Target, an AsnC family transcriptional regulator: MTYQLDDIDKKILQLLQANARISNLELAQAVNLSPTPCARRVKQLEQAGVITGYTTQINAQALGYALTVYIAISMDRHTAERFANFEKQVLAFPEVVQCSIVTGRSEDYLLKAVVRDMAHYEDFLLHRLNRIDGVSQVHTSFELRAVLNRCATAP

Starting minibinder: SREAEALGLYDRLLRFSFNIRPVRDDPALRRQAFSLIRQALGMGLRMVEDYGYELLPREVEVERSPGAPLPDSVIITFDVRHRAPQ

This is the structural model for those sequences.
Amino acid sequence: MTYQLDDIDKKILQLLQANARISNLELAQAVNLSPTPCARRVKQLEQAGVITGYTTQINAQALGYALTVYIAISMDRHTAERFANFEKQVLAFPEVVQCSIVTGRSEDYLLKAVVRDMAHYEDFLLHRLNRIDGVSQVHTSFELRAVLNRCATAP
Amino acid sequence: SREAEALGLYDRLLRFSFNIRPVRDDPALRRQAFSLIRQALGMGLRMVEDYGYELLPREVEVERSPGAPLPDSVIITFDVRHRAPQ
Repeated sequence: MTYQLDDIDKKILQLLQANARISNLELAQAVNLSPTPCARRVKQLEQAGVITGYTTQINAQALGYALTVYIAISMDRHTAERFANFEKQVLAFPEVVQCSIVTGRSEDYLLKAVVRDMAHYEDFLLHRLNRIDGVSQVHTSFELRAVLNRCATAP
Repeated sequence: SREAEALGLYDRLLRFSFNIRPVRDDPALRRQAFSLIRQALGMGLRMVEDYGYELLPREVEVERSPGAPLPDSVIITFDVRHRAPQ
């Protein structure tokens, strides 16, 4: 099944991406629909999986999380068992906000973690992350400044 | 070793590395990077003193442009051995 986006759908997505708290009335006006058909289109986009969810952007420093790290992980063996166990444990770490399997130079996973400071990262790294069976290399890069953070580009 | 494995212990070899760059033309970013370098080096000392790792011989890699007062990048690598329960 292929869901096809028309120009109205694309405009709806652009407006919601810029402000997910836009009212249905304001959204409908912006796309030249009455409120009922506008709401129906948004529901269809959600049901089709084009809109996967809504979230709130929070300033991590305001919560005391002043350090963002990117972590490249190399596994000792490239087996389904090793990868499944790593992913299961990583999903339980609240510090980890992104985890991707990558085709890197030598790394298998690229993680993004948000922690309070270096002491927090040290404890996370040495007591939890590196204790996962199969972890053999951990390469840490510190984020000095976030320049751009965008979920998707508009169609 | 086989004997340690039979007792539920084995030697793990791990590599931790930190890459800290760039530092040149922004005083705030330069200060932050230097602070992170010091903290990463401190972690290496604590790995031995507080976490029971055996530090294997390794060097810090530094790239420096000719005439620059600070390095272009610092790569800190710790190769460690740790005997871990299974």

Every structure and effect on binding reported here was computed rather than measured.

## Trial 1

The swap was R to E at position 12, in the binder's first strand. R12 had hydrogen-bonded to the backbone of target N130 and V135. Against the starting design, the variant roughly tied on predicted affinity, so the start remained the parent. E12 packed against and hydrogen-bonded to target N130. The binder shifted, its L13 pairing with the backbone of target S136 and V138, which may have offset lost contacts.

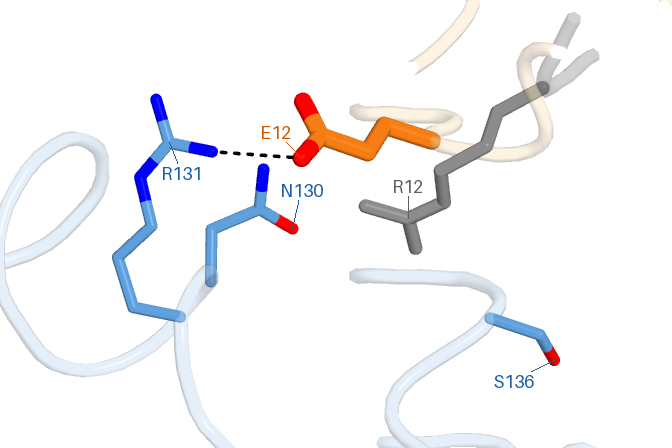
R to E at position 12, with the old side chain superposed in gray, the new one in orange, and target N130, R131 and S136 in blue. Dashes in these pictures mark polar contacts in a single prediction; the description keeps to bonds found in a majority of the models.

## Trial 2

The first strand took R to L at position 12, F to Y at 18 and I to K at 20. R12 had bonded to the target backbone, F18 had rested on target T140 and F142, and I20 on F142. There was reason to expect weaker binding, and the parent stayed. The variant could not be placed reliably. Added polarity beside target F142 was one possible cause.

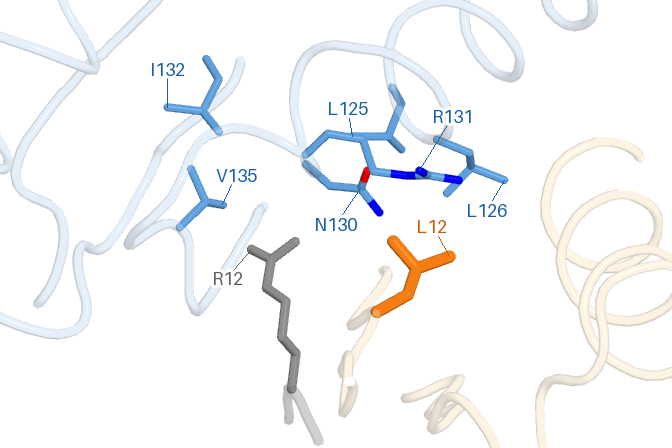
R to L at position 12, overlaid on the parent's pose, with target L125, L126, N130, R131, I132 and V135.

## Trial 3

The swaps were L to Q at position 13, L to K at 14 and F to L at 18. Both leucines had only grazed the target around S136, while F18 lay against target T140 and F142. Together the swaps appeared to impair predicted binding and were dropped. The modelled complex was uncertain, though a smaller side chain at 18 might have covered target F142 less well.

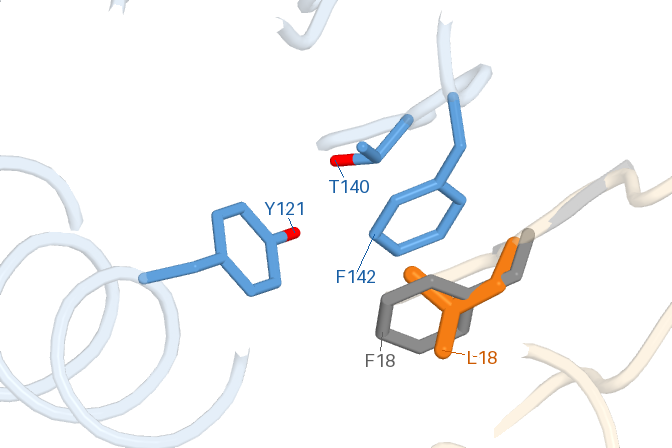
F to L at position 18, with target Y121, T140 and F142.

## Trial 4

The swap was S to G at position 17. This first-strand serine had paired with the backbone of target V138 and T140 and hydrogen-bonded to H139. The variant came out about level with the parent on predicted affinity and was not kept. In a shifted pose, G17 retained the backbone bond to target T140, and binder L9 and R12 gained packing against target N130. The serine hydroxyl therefore seemed dispensable.

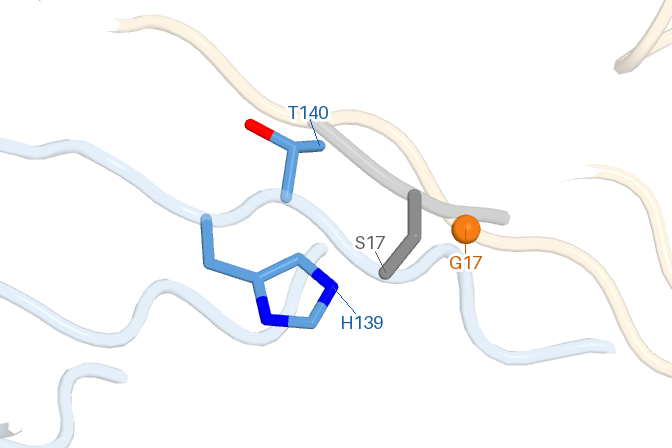
S to G at position 17, the parent superposed on the variant, with target H139 and T140.

## Trial 5

This trial combined R to K at position 12, F to Q at 16 and S to D at 17. R12 and S17 had supplied hydrogen bonds, and F16 had nestled among target L125, L126, N130 and V138. Weaker binding was to be expected, so the parent stood. No dependable arrangement emerged. Polar glutamine plausibly suited that largely hydrophobic patch poorly, but its effect was not isolated.

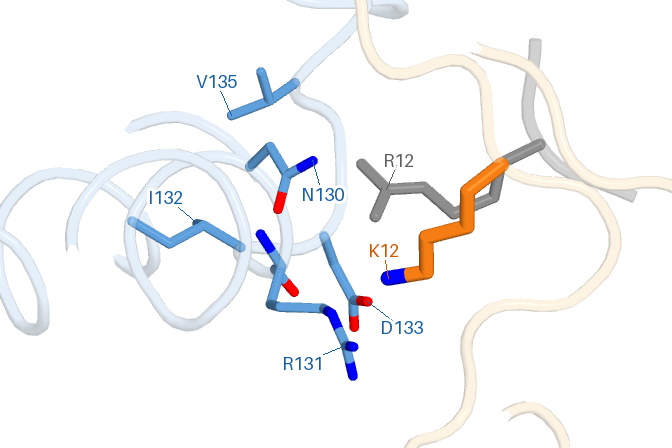
R to K at position 12, overlaid on the parent's pose, with target N130, R131, I132, D133 and V135.

## Trial 6

The swaps were S to H at position 17, I to E at 20 and Y to L at 53. S17 had paired with the target strand, and I20 had touched target F142. Y53, in a binder loop, had packed against target L126 and hydrogen-bonded to N130. The set appeared to impair modelled binding and was discarded. Its contacts were unresolved; a charge beside target F142 or the missing tyrosine hydroxyl could have contributed.

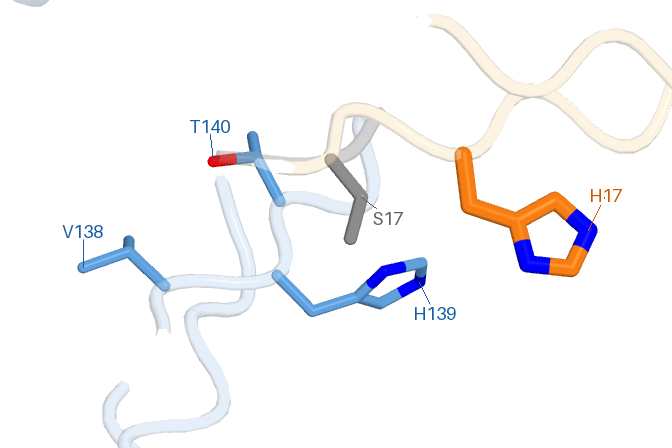
S to H at position 17, overlaid on the parent's pose, with target V138, H139 and T140.

## Trial 7

The swap was D to R at position 50, a site in the binder's second helix with no lasting target contact. Against the parent, the variant won on predicted affinity and became the new parent. R50 made no lasting contact either, but the pose moved. Binder R12 gained packing against target N130 and V135 and a bond to the I132 backbone, while binder F16 left target L126 and N130. Any benefit was presumably indirect.

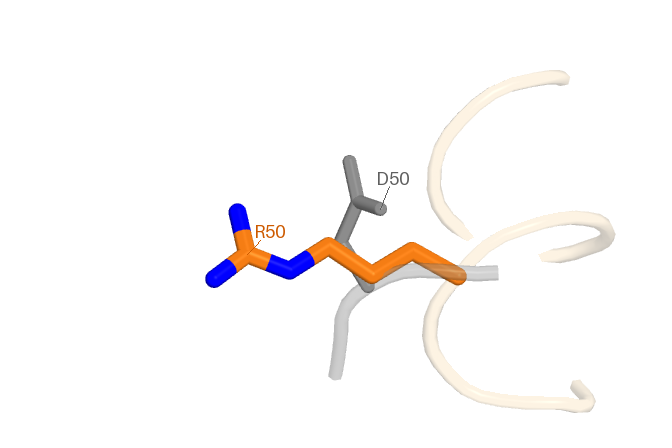
D to R at position 50, with no target residue near enough to draw.

## Trial 8

The second helix took M to L at position 47, where methionine had leaned on target L126. There was reason to expect that this weakened binding, and the parent was retained. L47 still touched target L126, so the contacts did not explain the difference.

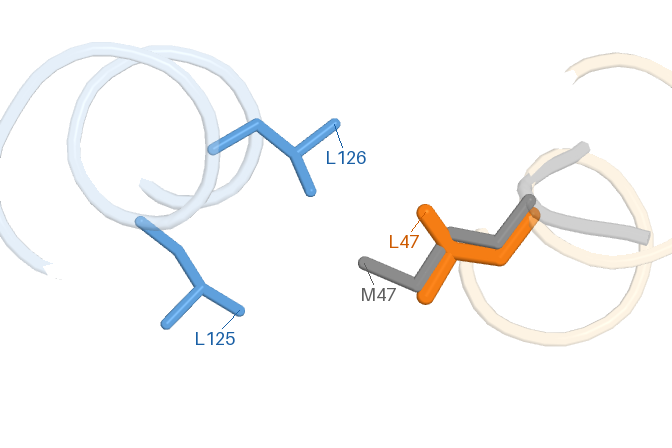
M to L at position 47, with target L125 and L126.

## Trial 9

The swaps were F to K at position 18 and, in the second helix, A to E at 33 and R to K at 46. F18 had touched target F142, A33 had touched target L144, and R46 had formed a salt bridge with target E122. The combination appeared to impair predicted binding severely and was dropped. No trustworthy pose was found. Placing charges against hydrophobic target F142 and L144 was a likely cost, since buried charges must shed water.

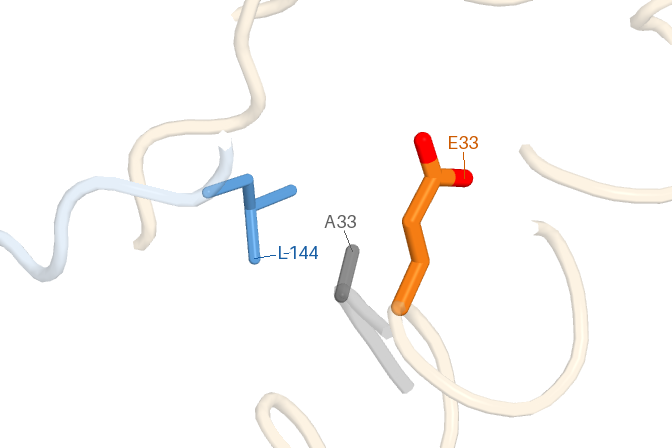
A to E at position 33, with target L144.

## Trial 10

The first strand took R to T at position 15, F to Q at 16 and F to M at 18. In this parent, R15 had paired with the backbone of target V138 and T140 and lain against H139. Both phenylalanines had touched target F142, with F16 also reaching T140. The variant lost heavily on predicted affinity, leaving the parent in place. Its position on the target was uncertain. Removing both rings may have stripped the strand of hydrophobic support.

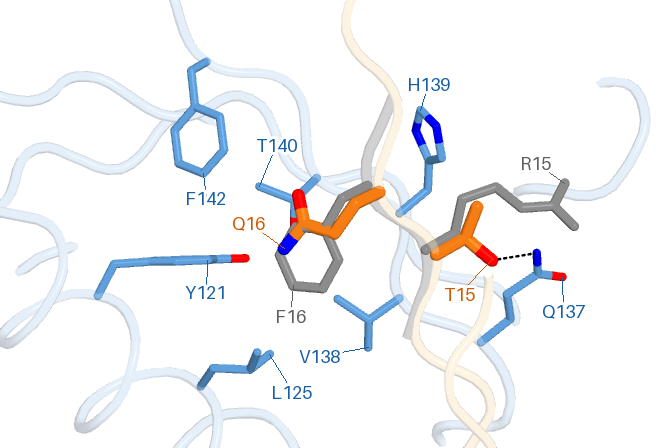
R to T at position 15 and F to Q at 16, with target Y121, L125, Q137 through T140, and F142.

## Trial 11

The swaps were L to R at position 13, M to L at 47 and H to F at 82. L13 had paired with the backbone of target S136 and V138 and touched Q137, and M47 had met target L126. H82, in the binder's third strand, had no consistent partner. There was reason to expect much stronger binding, and the variant became the parent.

R13 and L47 kept their predecessors' contacts, while F82 newly packed against target R131. An aromatic ring can lie favorably along an arginine, which may have helped, but neither F82 nor R13 was tested alone. L47 had been unfavorable by itself in trial 8 and may simply have been carried along.

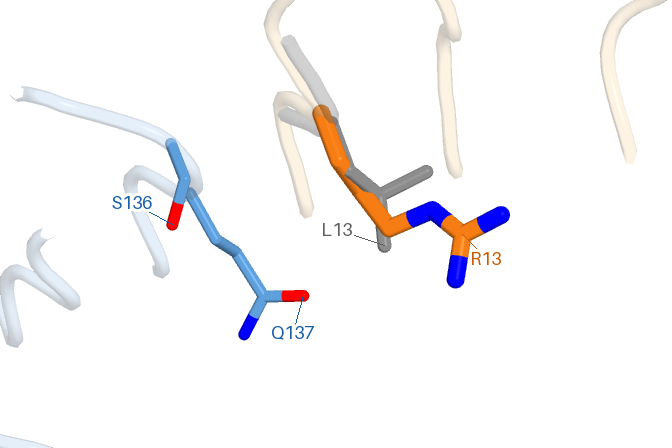
L to R at position 13, with target S136 and Q137.

## Trial 12

This trial combined D to S at position 11, A to Q at 40 and V to A at 80. The old residues had only brushed the target: first-strand D11 at V135 and S136, second-helix A40 at M118, and third-strand V80 at N130. The swaps appeared to impair computed binding greatly and were not kept. With no reliable complex, the cause stayed open. Glutamine might have crowded the interface, or alanine loosened the binder's fold.

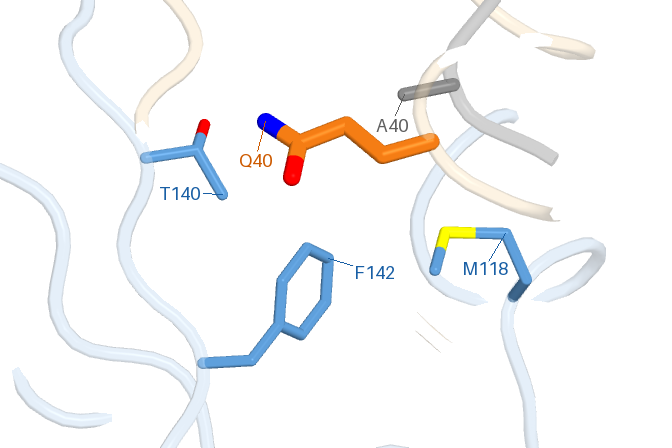
A to Q at position 40, with target M118, T140 and F142.

## Trial 13

The swaps were S to D at position 17, R to Y at 46 and Y to R at 51. S17 had bonded to target H139 and T140, and R46 had formed the salt bridge with target E122. Y51, in the second helix, had covered target E122, D123, L126 and H127, with hydrogen bonds to E122 and R131. Against the parent, the variant lost by a wide margin on predicted affinity and was discarded.

D17 preserved the serine's contacts. Y46 touched target E122 without a salt bridge, and R51 merely skimmed target R131, so the helix swaps seemed the likelier causes.

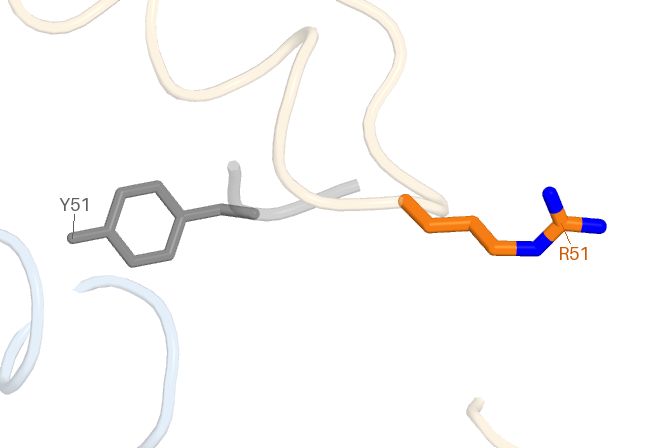
Y to R at position 51, the parent superposed on the variant, with no target residue near enough to draw.

## Trial 14

The swaps were L to Y at position 14, Q to I at 39 and V to Q at 80. L14 had packed against target V138, second-helix Q39 had met target M118, and V80 had grazed target N130. Far weaker binding was to be expected, and the parent stayed.

Y14 added packing against target L125 and a hydrogen bond to N130, I39 still met target M118, and Q80 had no stable target partner. Elsewhere, binder M43 left target L126, and binder Y51 lost its bond to target E122. Disturbing the helix may have outweighed the strand's new contacts.

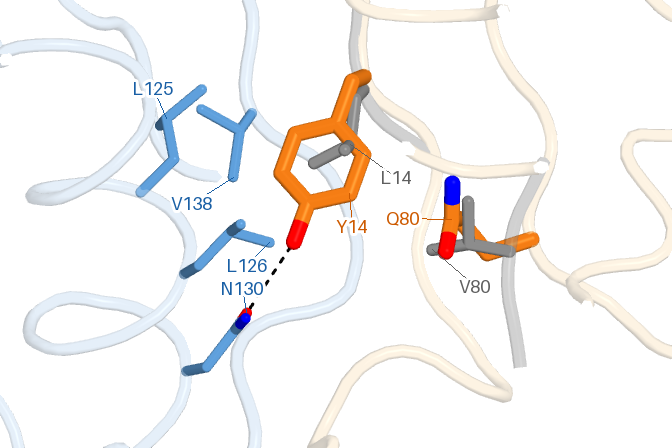
L to Y at position 14 and V to Q at 80, with target L125, L126, N130 and V138.

## Trial 15

The swaps were A to V at position 40, E to A at 49 and P to A at 57. A40 had lightly touched target M118, while second-helix E49 and second-strand P57 had no persistent target contact. The set appeared to improve predicted binding and was kept. V40 reached target F142, and neither new alanine engaged the target. Valine may have filled a hydrophobic gap, although effects of the alanines on the fold could not be excluded.

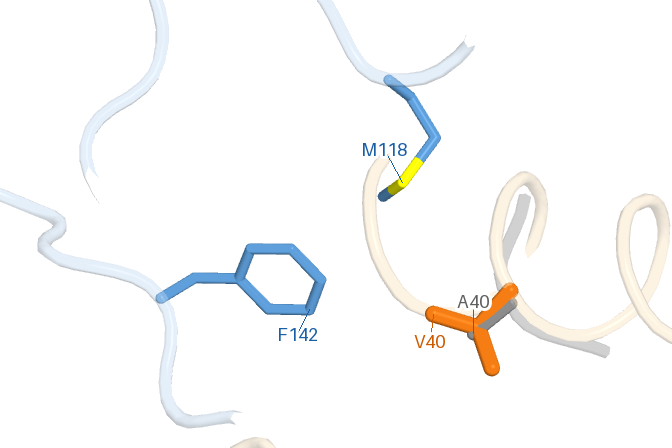
A to V at position 40, with target M118 and F142.

## Final design

The trial 15 variant was the best overall, with far stronger predicted binding than the start. It carried R13, V40, L47, A49, R50, A57 and F82.

Final sequence: SREAEALGLYDRRLRFSFNIRPVRDDPALRRQAFSLIRQVLGMGLRLVARYGYELLAREVEVERSPGAPLPDSVIITFDVRFRAPQ

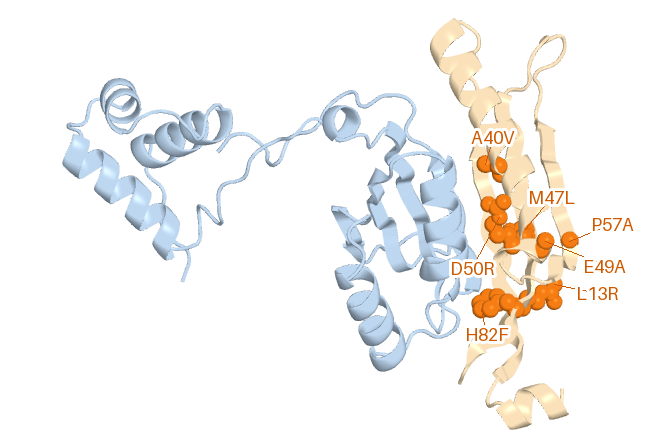
The final complex, with the target pale blue, the binder pale orange and side chains that differ from the start as orange spheres.

## What the predictions favored

The predictions favored a binder strand whose backbone, at positions 15, 17 and 19, paired with target S136, V138 and T140. Hydrophobic side chains flanked it: binder F16 against target L125, L126 and V138, binder F18, I20, L36 and V40 around target F142, and binder L29 against target L144. Along the target helix, they favored a positive residue at binder position 46 for target E122, and tyrosines at 51 and 53 that could both pack and hydrogen-bond. A phenylalanine at 82 beside target R131 accompanied a large predicted gain.

Binder positions 12 and 17 each tolerated a single swap. The changes to avoid, inferred from combined swaps, were replacing the rings at binder positions 16, 18, 51 and 53, giving up the salt bridge to target E122, and putting polar or charged groups against target F142 and L144.